# Side-chain changes in a minibinder against a bacterial peptidase domain

The target was a bacterial Peptidase S24/S26A/S26B/S26C domain-containing protein.

Target sequence: MLGKSKTYVLRVKGDSMIEDSVQDGDFIIVEEKNTANNGEMVIAMLNENEVTLKRYYREKDKIRLQPANQNLKPIFVQEENVKIQGIVIGLLRKFK

Starting binder sequence: MDRIELKRGNVTHILEEIDGIVYFKVKLNGKTYIEISPSAEDFEKHEDYMLKLFSWIIEGTKGGNEESVERMHEALDKNDEISFN

Modelled complex:
């Protein structure tokens, strides 16, 4: 078991964090980590300025960030250009 | 996991697992107003945090009425990040 990790609820705002199953106004439950296993949904910072919510896959020489909508093209990045901020472990949704 | 249901006034809190997903729900007069849905694996792995989050919501809605549910909605809306020590 690695060291203790911080867990928190984060409000989803802005276009860069919206994903098929996660909508503006939703809250995601996040485990703060700087690594991810294949298939985990991550909060990732790209190029030090863009935050995105995607499924994480490590490939031979690059990282693939996969949209939940499989018809959308994945983002391929070098490991040094992506910073994992956490993994999504749950969804909180309000209803009216 | 067994289904747990707590009712106070017109508000019901439900905790149940269905098909590998843990659902925590807040209902007012039978209608769901808040739902939290980690996988059962993630719930078990992060149980302390999840129970603190559920308890925070239960405490905030213990008035058992529409006003208490509205206050919890507002509390969620006012926070960009919610964490527990």
């Amino acid at each position: 078991m690695l060291g203790k990790s911080k867990t928190y609820v984060l409000r989803v705002k802005g276009d860069s964090m919206i994903e098929d199953s996660v909508q503006d106004g939703d809250f995601i439950i996040v485990e703060e980590k700087n690594t991810a296993n294949n298939g985990e949904m991550v909060i990732a910072m790209l190029n030090e300025n863009e935050v995105t919510l995607k499924r994480y896959y490590r490939e031979k020489d690059k990282i693939r960030l996969q949209p939940a909508n499989q018809n959308l093209k994945p983002i391929f990045v070098q490991e040094e250009n992506v910073k994992i901020q956490g993994i999504v472990i749950g969804l909180l949704r309000k209803f009216k | 996991m067994d289904r747990i249901e707590l009712k106070r006034g017109n508000v019901t809190h439900i905790l149940e697992e269905i098909d590998g997903i843990v659902y925590f729900k807040v209902k007012l007069n039978g209608k769901t107003y808040i739902e939290i849905s980690p996988s059962a694996e993630d719930f078990e792995k992060h149980e302390d945090y999840m129970l603190k989050l559920f308890s925070w919501i239960i405490e905030g809605t213990k008035g058992g009425n529409e006003e208490s549910v509205e206050r919890m909605h507002e509390a969620l809306d006012k926070n960009d990040e919610i964490s527990f020590n």

All structures and outcomes described here were computed predictions, and none was tested experimentally.

## T32->M and D77->L

Binder T32, in strand 4, rested against target F95, while D77, in helix 2, formed salt bridges with target R11 and K94. The double variant was predicted to bind far worse and was dropped. It could not be placed reliably on the target. Removing an acid from between basic side chains was a plausible cause, though T32->M may have contributed.

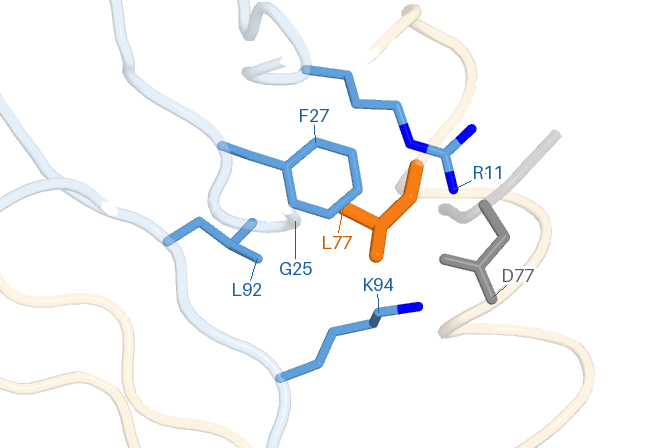
D77->L laid onto the earlier pose, with the old side chain gray, the new one orange, and target residues including R11 and K94 blue. These views use one predicted model apiece and draw its polar contacts as dashes; the text counts only contacts that most of the models share.

## Y33->M

Binder Y33, in strand 4, paired through its backbone with target F95. The change seemed to do nothing for predicted binding, so tyrosine stayed. Methionine kept the same hydrogen bond, presumably because main-chain pairing did not require a ring.

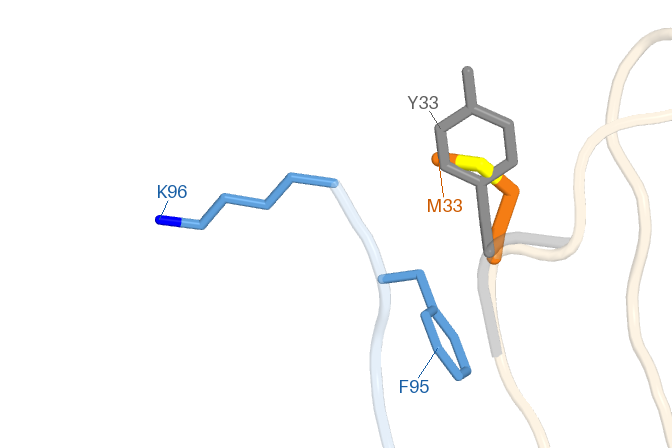
Y33->M beside target F95 and K96.

## E35->I

Further along that strand, E35 made a backbone hydrogen bond with target R93 and leaned on target F95. Predicted affinity fell sharply, and the candidate was discarded. No dependable pose emerged to explain why. Isoleucine usually suits strands, so losing negative charge near the target's basic C-terminal stretch was the likelier problem.

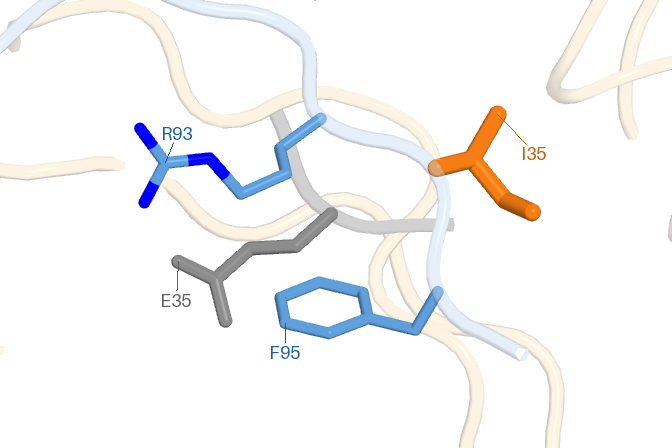
E35->I laid onto the earlier pose, with target R93 and F95.

## Y33->R

Binder Y33 still offered only its backbone bond to target F95. The arginine variant was predicted to bind better and became the baseline. R33 kept the pairing, added a hydrogen bond to the backbone of target F95 and lay against target K96, although binder E35 lost its contact with F95. The long, polar side chain may have helped secure this end of the strand.

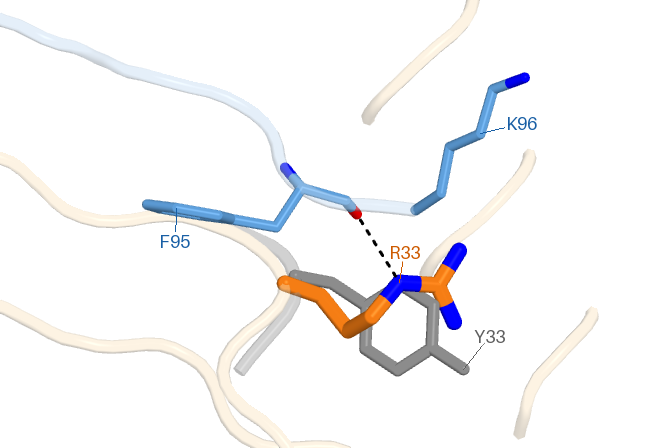
Y33->R with target F95 and K96.

## N79->Q

N79, in a binder loop, only grazed target R11 and F27. The change appeared neutral for computed binding and was not kept. Glutamine merely brushed target F27, suggesting that either amide sat too far out to matter.

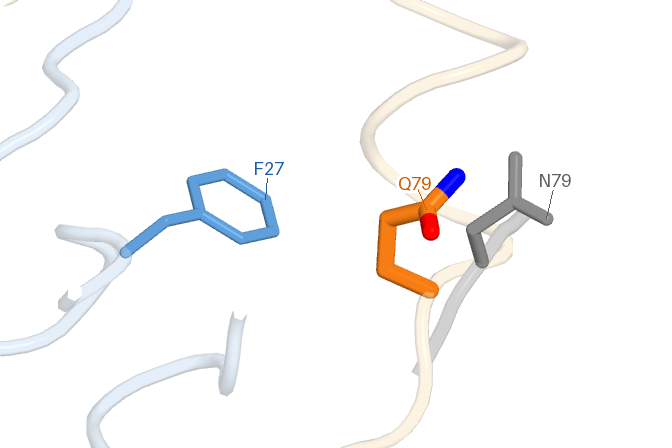
N79->Q near target F27.

## M50->H

M50, in binder helix 1, nestled against target I29 and I89. Predicted affinity dropped steeply, so methionine was retained. The variant had no trustworthy bound arrangement, but a rigid, polar imidazole was probably a poor match for this aliphatic patch.

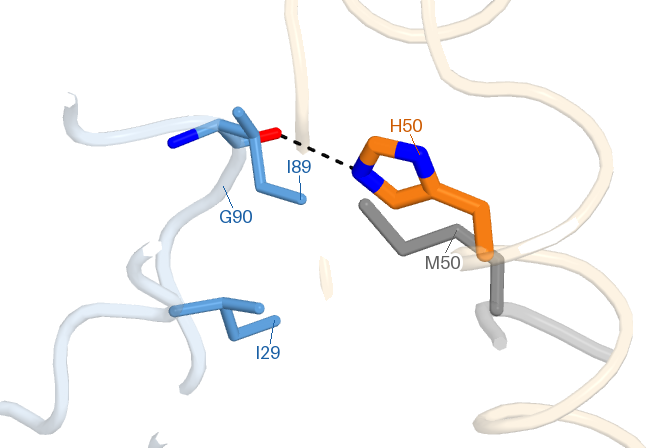
M50->H with target I29, I89 and G90.

## H46->D

One helical turn earlier, binder H46 hydrogen-bonded to target E31 and sat against both E31 and I89. The aspartate variant was rejected, with much weaker predicted binding. D46 instead touched and hydrogen-bonded to target T7, and binder K45 gained a salt bridge with target E40. Repulsion from target E31 probably outweighed these additions.

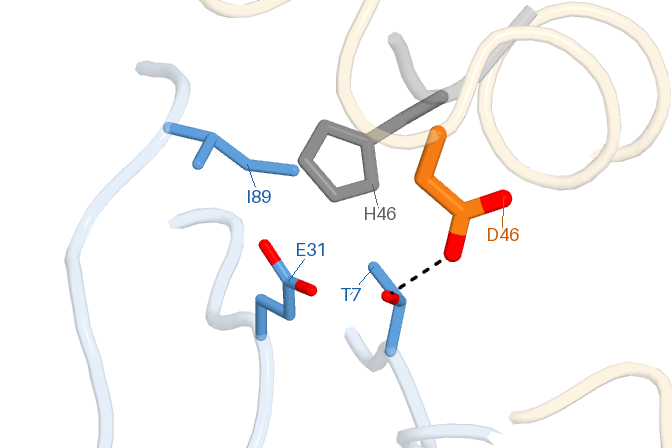
H46->D among target T7, E31 and I89.

## Y49->L and I82->L

Y49, in binder helix 1, covered target T7, Y8, V9 and I29 and hydrogen-bonded to the V9 backbone, which also paired with binder loop residue I82. Together the changes seemed to hurt predicted binding, and neither was kept. L49 reached only target T7, and binder L53 lost target V9. L82 kept its pairing and gained packing against V9, while binder E81 met target L10. Losing the broad ring was a likely, though unisolated, cause.

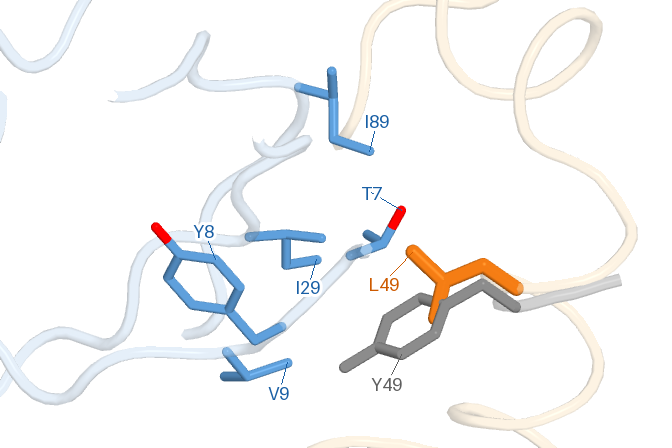
Y49->L with target T7, Y8, V9, I29 and I89.

## P38->I and E81->R

P38, in binder strand 4, skimmed target I89 and G90, and loop residue E81 lay against target Y8. Predicted affinity went up, and both changes entered the baseline. I38 settled onto target I89, R81 stayed on target Y8, and binder H46 gained a hydrogen bond to target T7, while binder Y49, M50 and L53 each gave up some packing. Isoleucine may have suited the strand and its nonpolar neighbor better than proline, but the credit could not be divided.

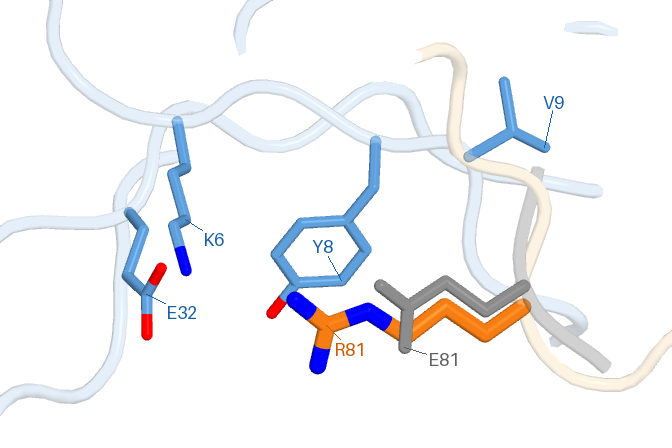
E81->R with target K6, Y8, V9 and E32.

## I34->L

Binder I34, in strand 4, pressed against target L92. The leucine variant brought neither gain nor loss in predicted binding and was set aside. It touched target K94 as well as L92, but either isomer apparently supplied enough hydrophobic surface.

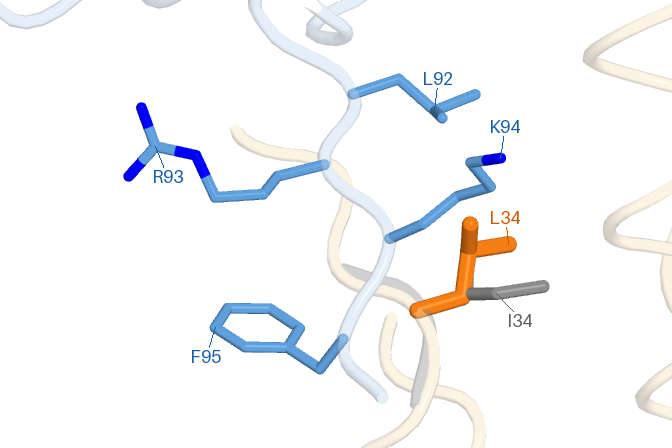
I34->L alongside target L92, R93, K94 and F95.

## I82->M

In this baseline, binder I82 both paired with and leaned on target V9. The change seemed to leave modelled binding alone, and isoleucine remained. Methionine reproduced both interactions, consistent with some latitude in the shape of this nonpolar side chain.

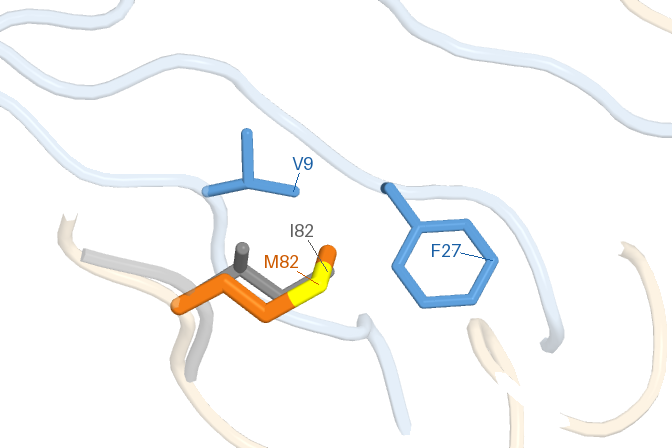
I82->M near target V9 and F27.

## R33->H

Beyond its strand pairing, binder R33 bonded to the backbone of target F95 and contacted target K96. Predicted affinity stayed about the same, and arginine was carried on. Histidine retained only the pairing, so arginine's extra contacts could not fully explain its earlier advantage over tyrosine.

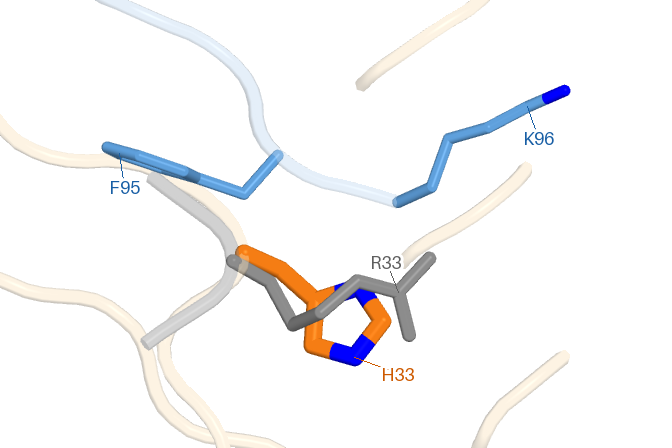
R33->H beside target F95 and K96.

## H46->N and R81->V

Binder H46 hydrogen-bonded to target T7 and E31 and touched I89, while binder R81 rested on target Y8. This variant was predicted to bind about equally well and was not adopted. N46 kept target T7 and I89 but lost E31, V81 kept target Y8, and binder D42 came close to the like-charged target E31. Unless the changes offset each other, this suggested that aspartate's charge had been the trouble at position 46.

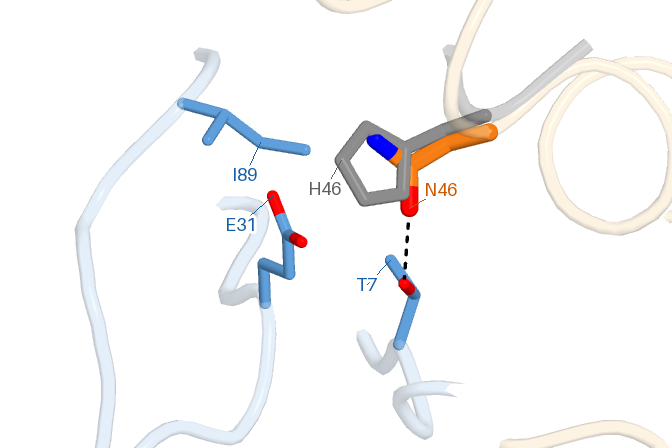
H46->N with target T7, E31 and I89.

## Y49->F

Binder Y49 now lay across target T7, Y8 and V9, still hydrogen-bonded to the V9 backbone. Removing its hydroxyl seemed to help predicted binding, and F49 joined the baseline. The hydrogen bond disappeared, as did binder I82's packing against target V9, but the ring kept its neighbors and also reached target I29. Freed from placing a polar group, it probably fitted this hydrophobic surface better.

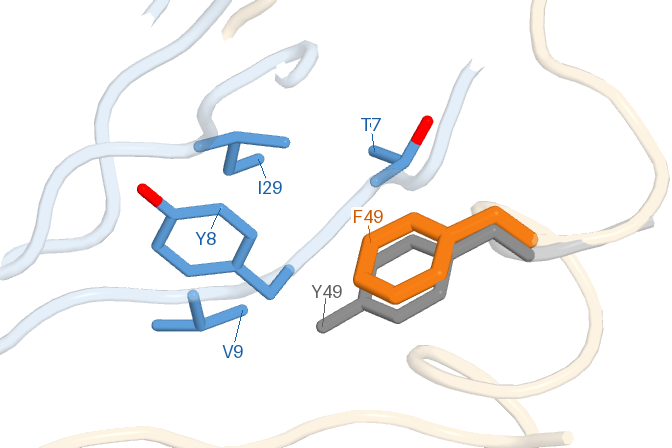
Y49->F against target T7, Y8, V9 and I29.

## F49->N and D80->N

Binder F49 spanned target T7, Y8, V9 and I29, while binder loop residue D80 paired with the backbone of target R11 and formed a salt bridge with target K13. Predicted affinity went down, and the baseline stood. N49 contacted only target T7, hydrogen-bonding to it, and N80 traded the salt bridge for another hydrogen bond to target R11. Either loss could have mattered, and new backbone pairing between binder F84 and target T7 evidently did not compensate.

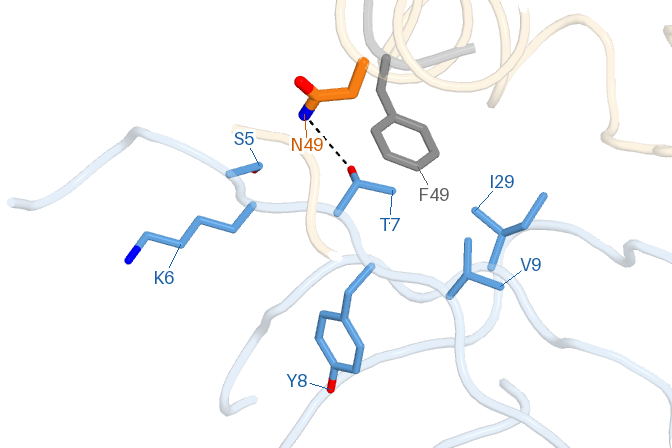
F49->N with target residues including T7, Y8, V9 and I29.

## I57->M

I57, in binder helix 1, made only glancing contact with target L92. The change had no apparent effect on predicted binding and was left out. Methionine did pack against L92, but perhaps added little because binder I34, I36 and L76 already covered it.

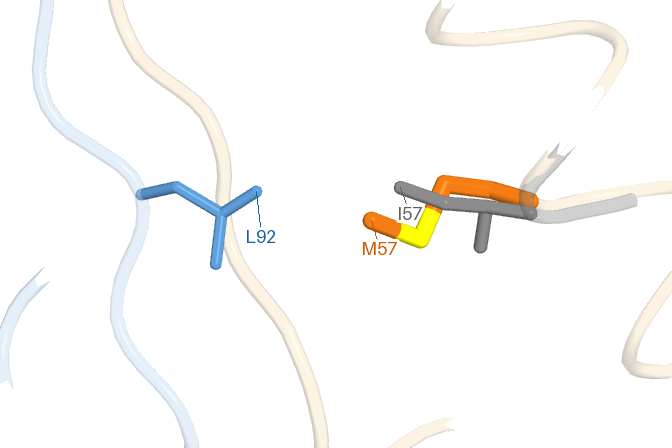
I57->M near target L92.

## L53->A and I82->T

Both binder residues engaged target V9, L53 by packing from helix 1 and I82 through its backbone. The variant was expected to bind less well and was dropped. Neither replacement held a stable contact. Binder F49 slipped off target Y8 and V9, and D80 lost its backbone pairing with target R11, although binder D77 gained a salt bridge there. Shrinking both hydrophobic side chains probably loosened this edge of the interface.

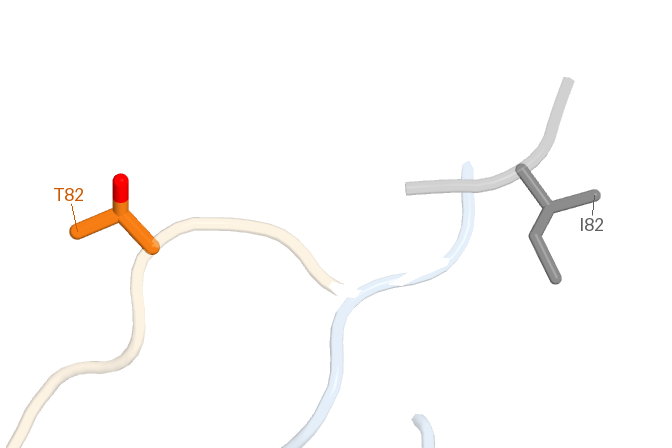
I82->T with the old binder laid onto the new pose and no target residue near enough to draw.

## F49->M and D80->T

Binder F49 again covered target T7, Y8, V9 and I29, and binder D80 held target R11 and K13. The changes appeared to weaken predicted binding and were not retained. M49 reached only target T7 and Y8, while T80 kept its backbone pairing and added a hydrogen bond to target R11 but lost K13. The missing ring, the missing charge or both may have been responsible.

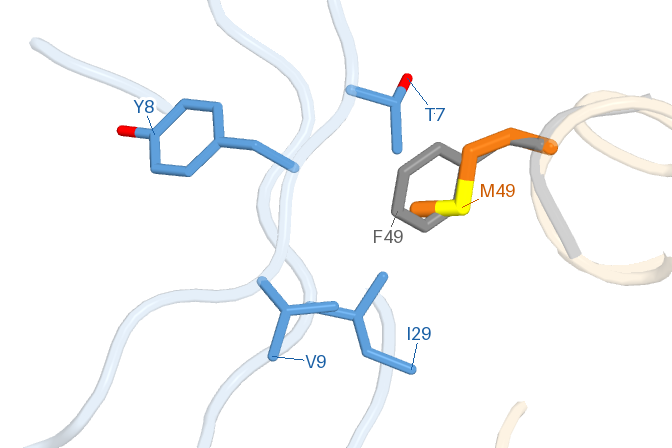
F49->M with target T7, Y8, V9 and I29.

## The design with Y33->R, P38->I, Y49->F and E81->R

The best design carried these four changes. It was predicted to bind far better than the start, with a confidently modelled interface in which binder R81 also formed a salt bridge with target E32.

Final binder sequence: MDRIELKRGNVTHILEEIDGIVYFKVKLNGKTRIEISISAEDFEKHEDFMLKLFSWIIEGTKGGNEESVERMHEALDKNDRISFN

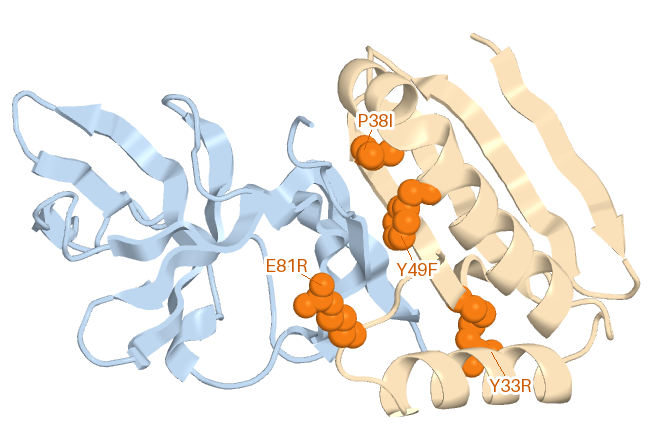
The final complex, with the target pale blue, the binder pale orange and side chains differing from the start as orange spheres.

The predictions favored backbone pairing along two target segments: binder R33, E35 and S37 with target F95, R93 and L91, and binder D80 and I82 with target R11 and V9. They also favored hydrophobic cover, with phenylalanine at binder position 49, methionine at 50 and leucine at 53 over the target's V9 and I29 patch, and aliphatic residues at 34, 36 and 76 around target L92. Binder I38 and R81 were supported only as a pair.

Around that core, the preferred binder had arginine or histidine at 33, histidine or possibly asparagine at 46, and acids at 35, 77 and 80, though the last two were never changed alone. The models argued most clearly against aspartate at 46, histidine at 50 and isoleucine at 35. On the evidence of paired changes, they also disfavored losing the ring at 49 or shrinking the side chains at 53 and 82.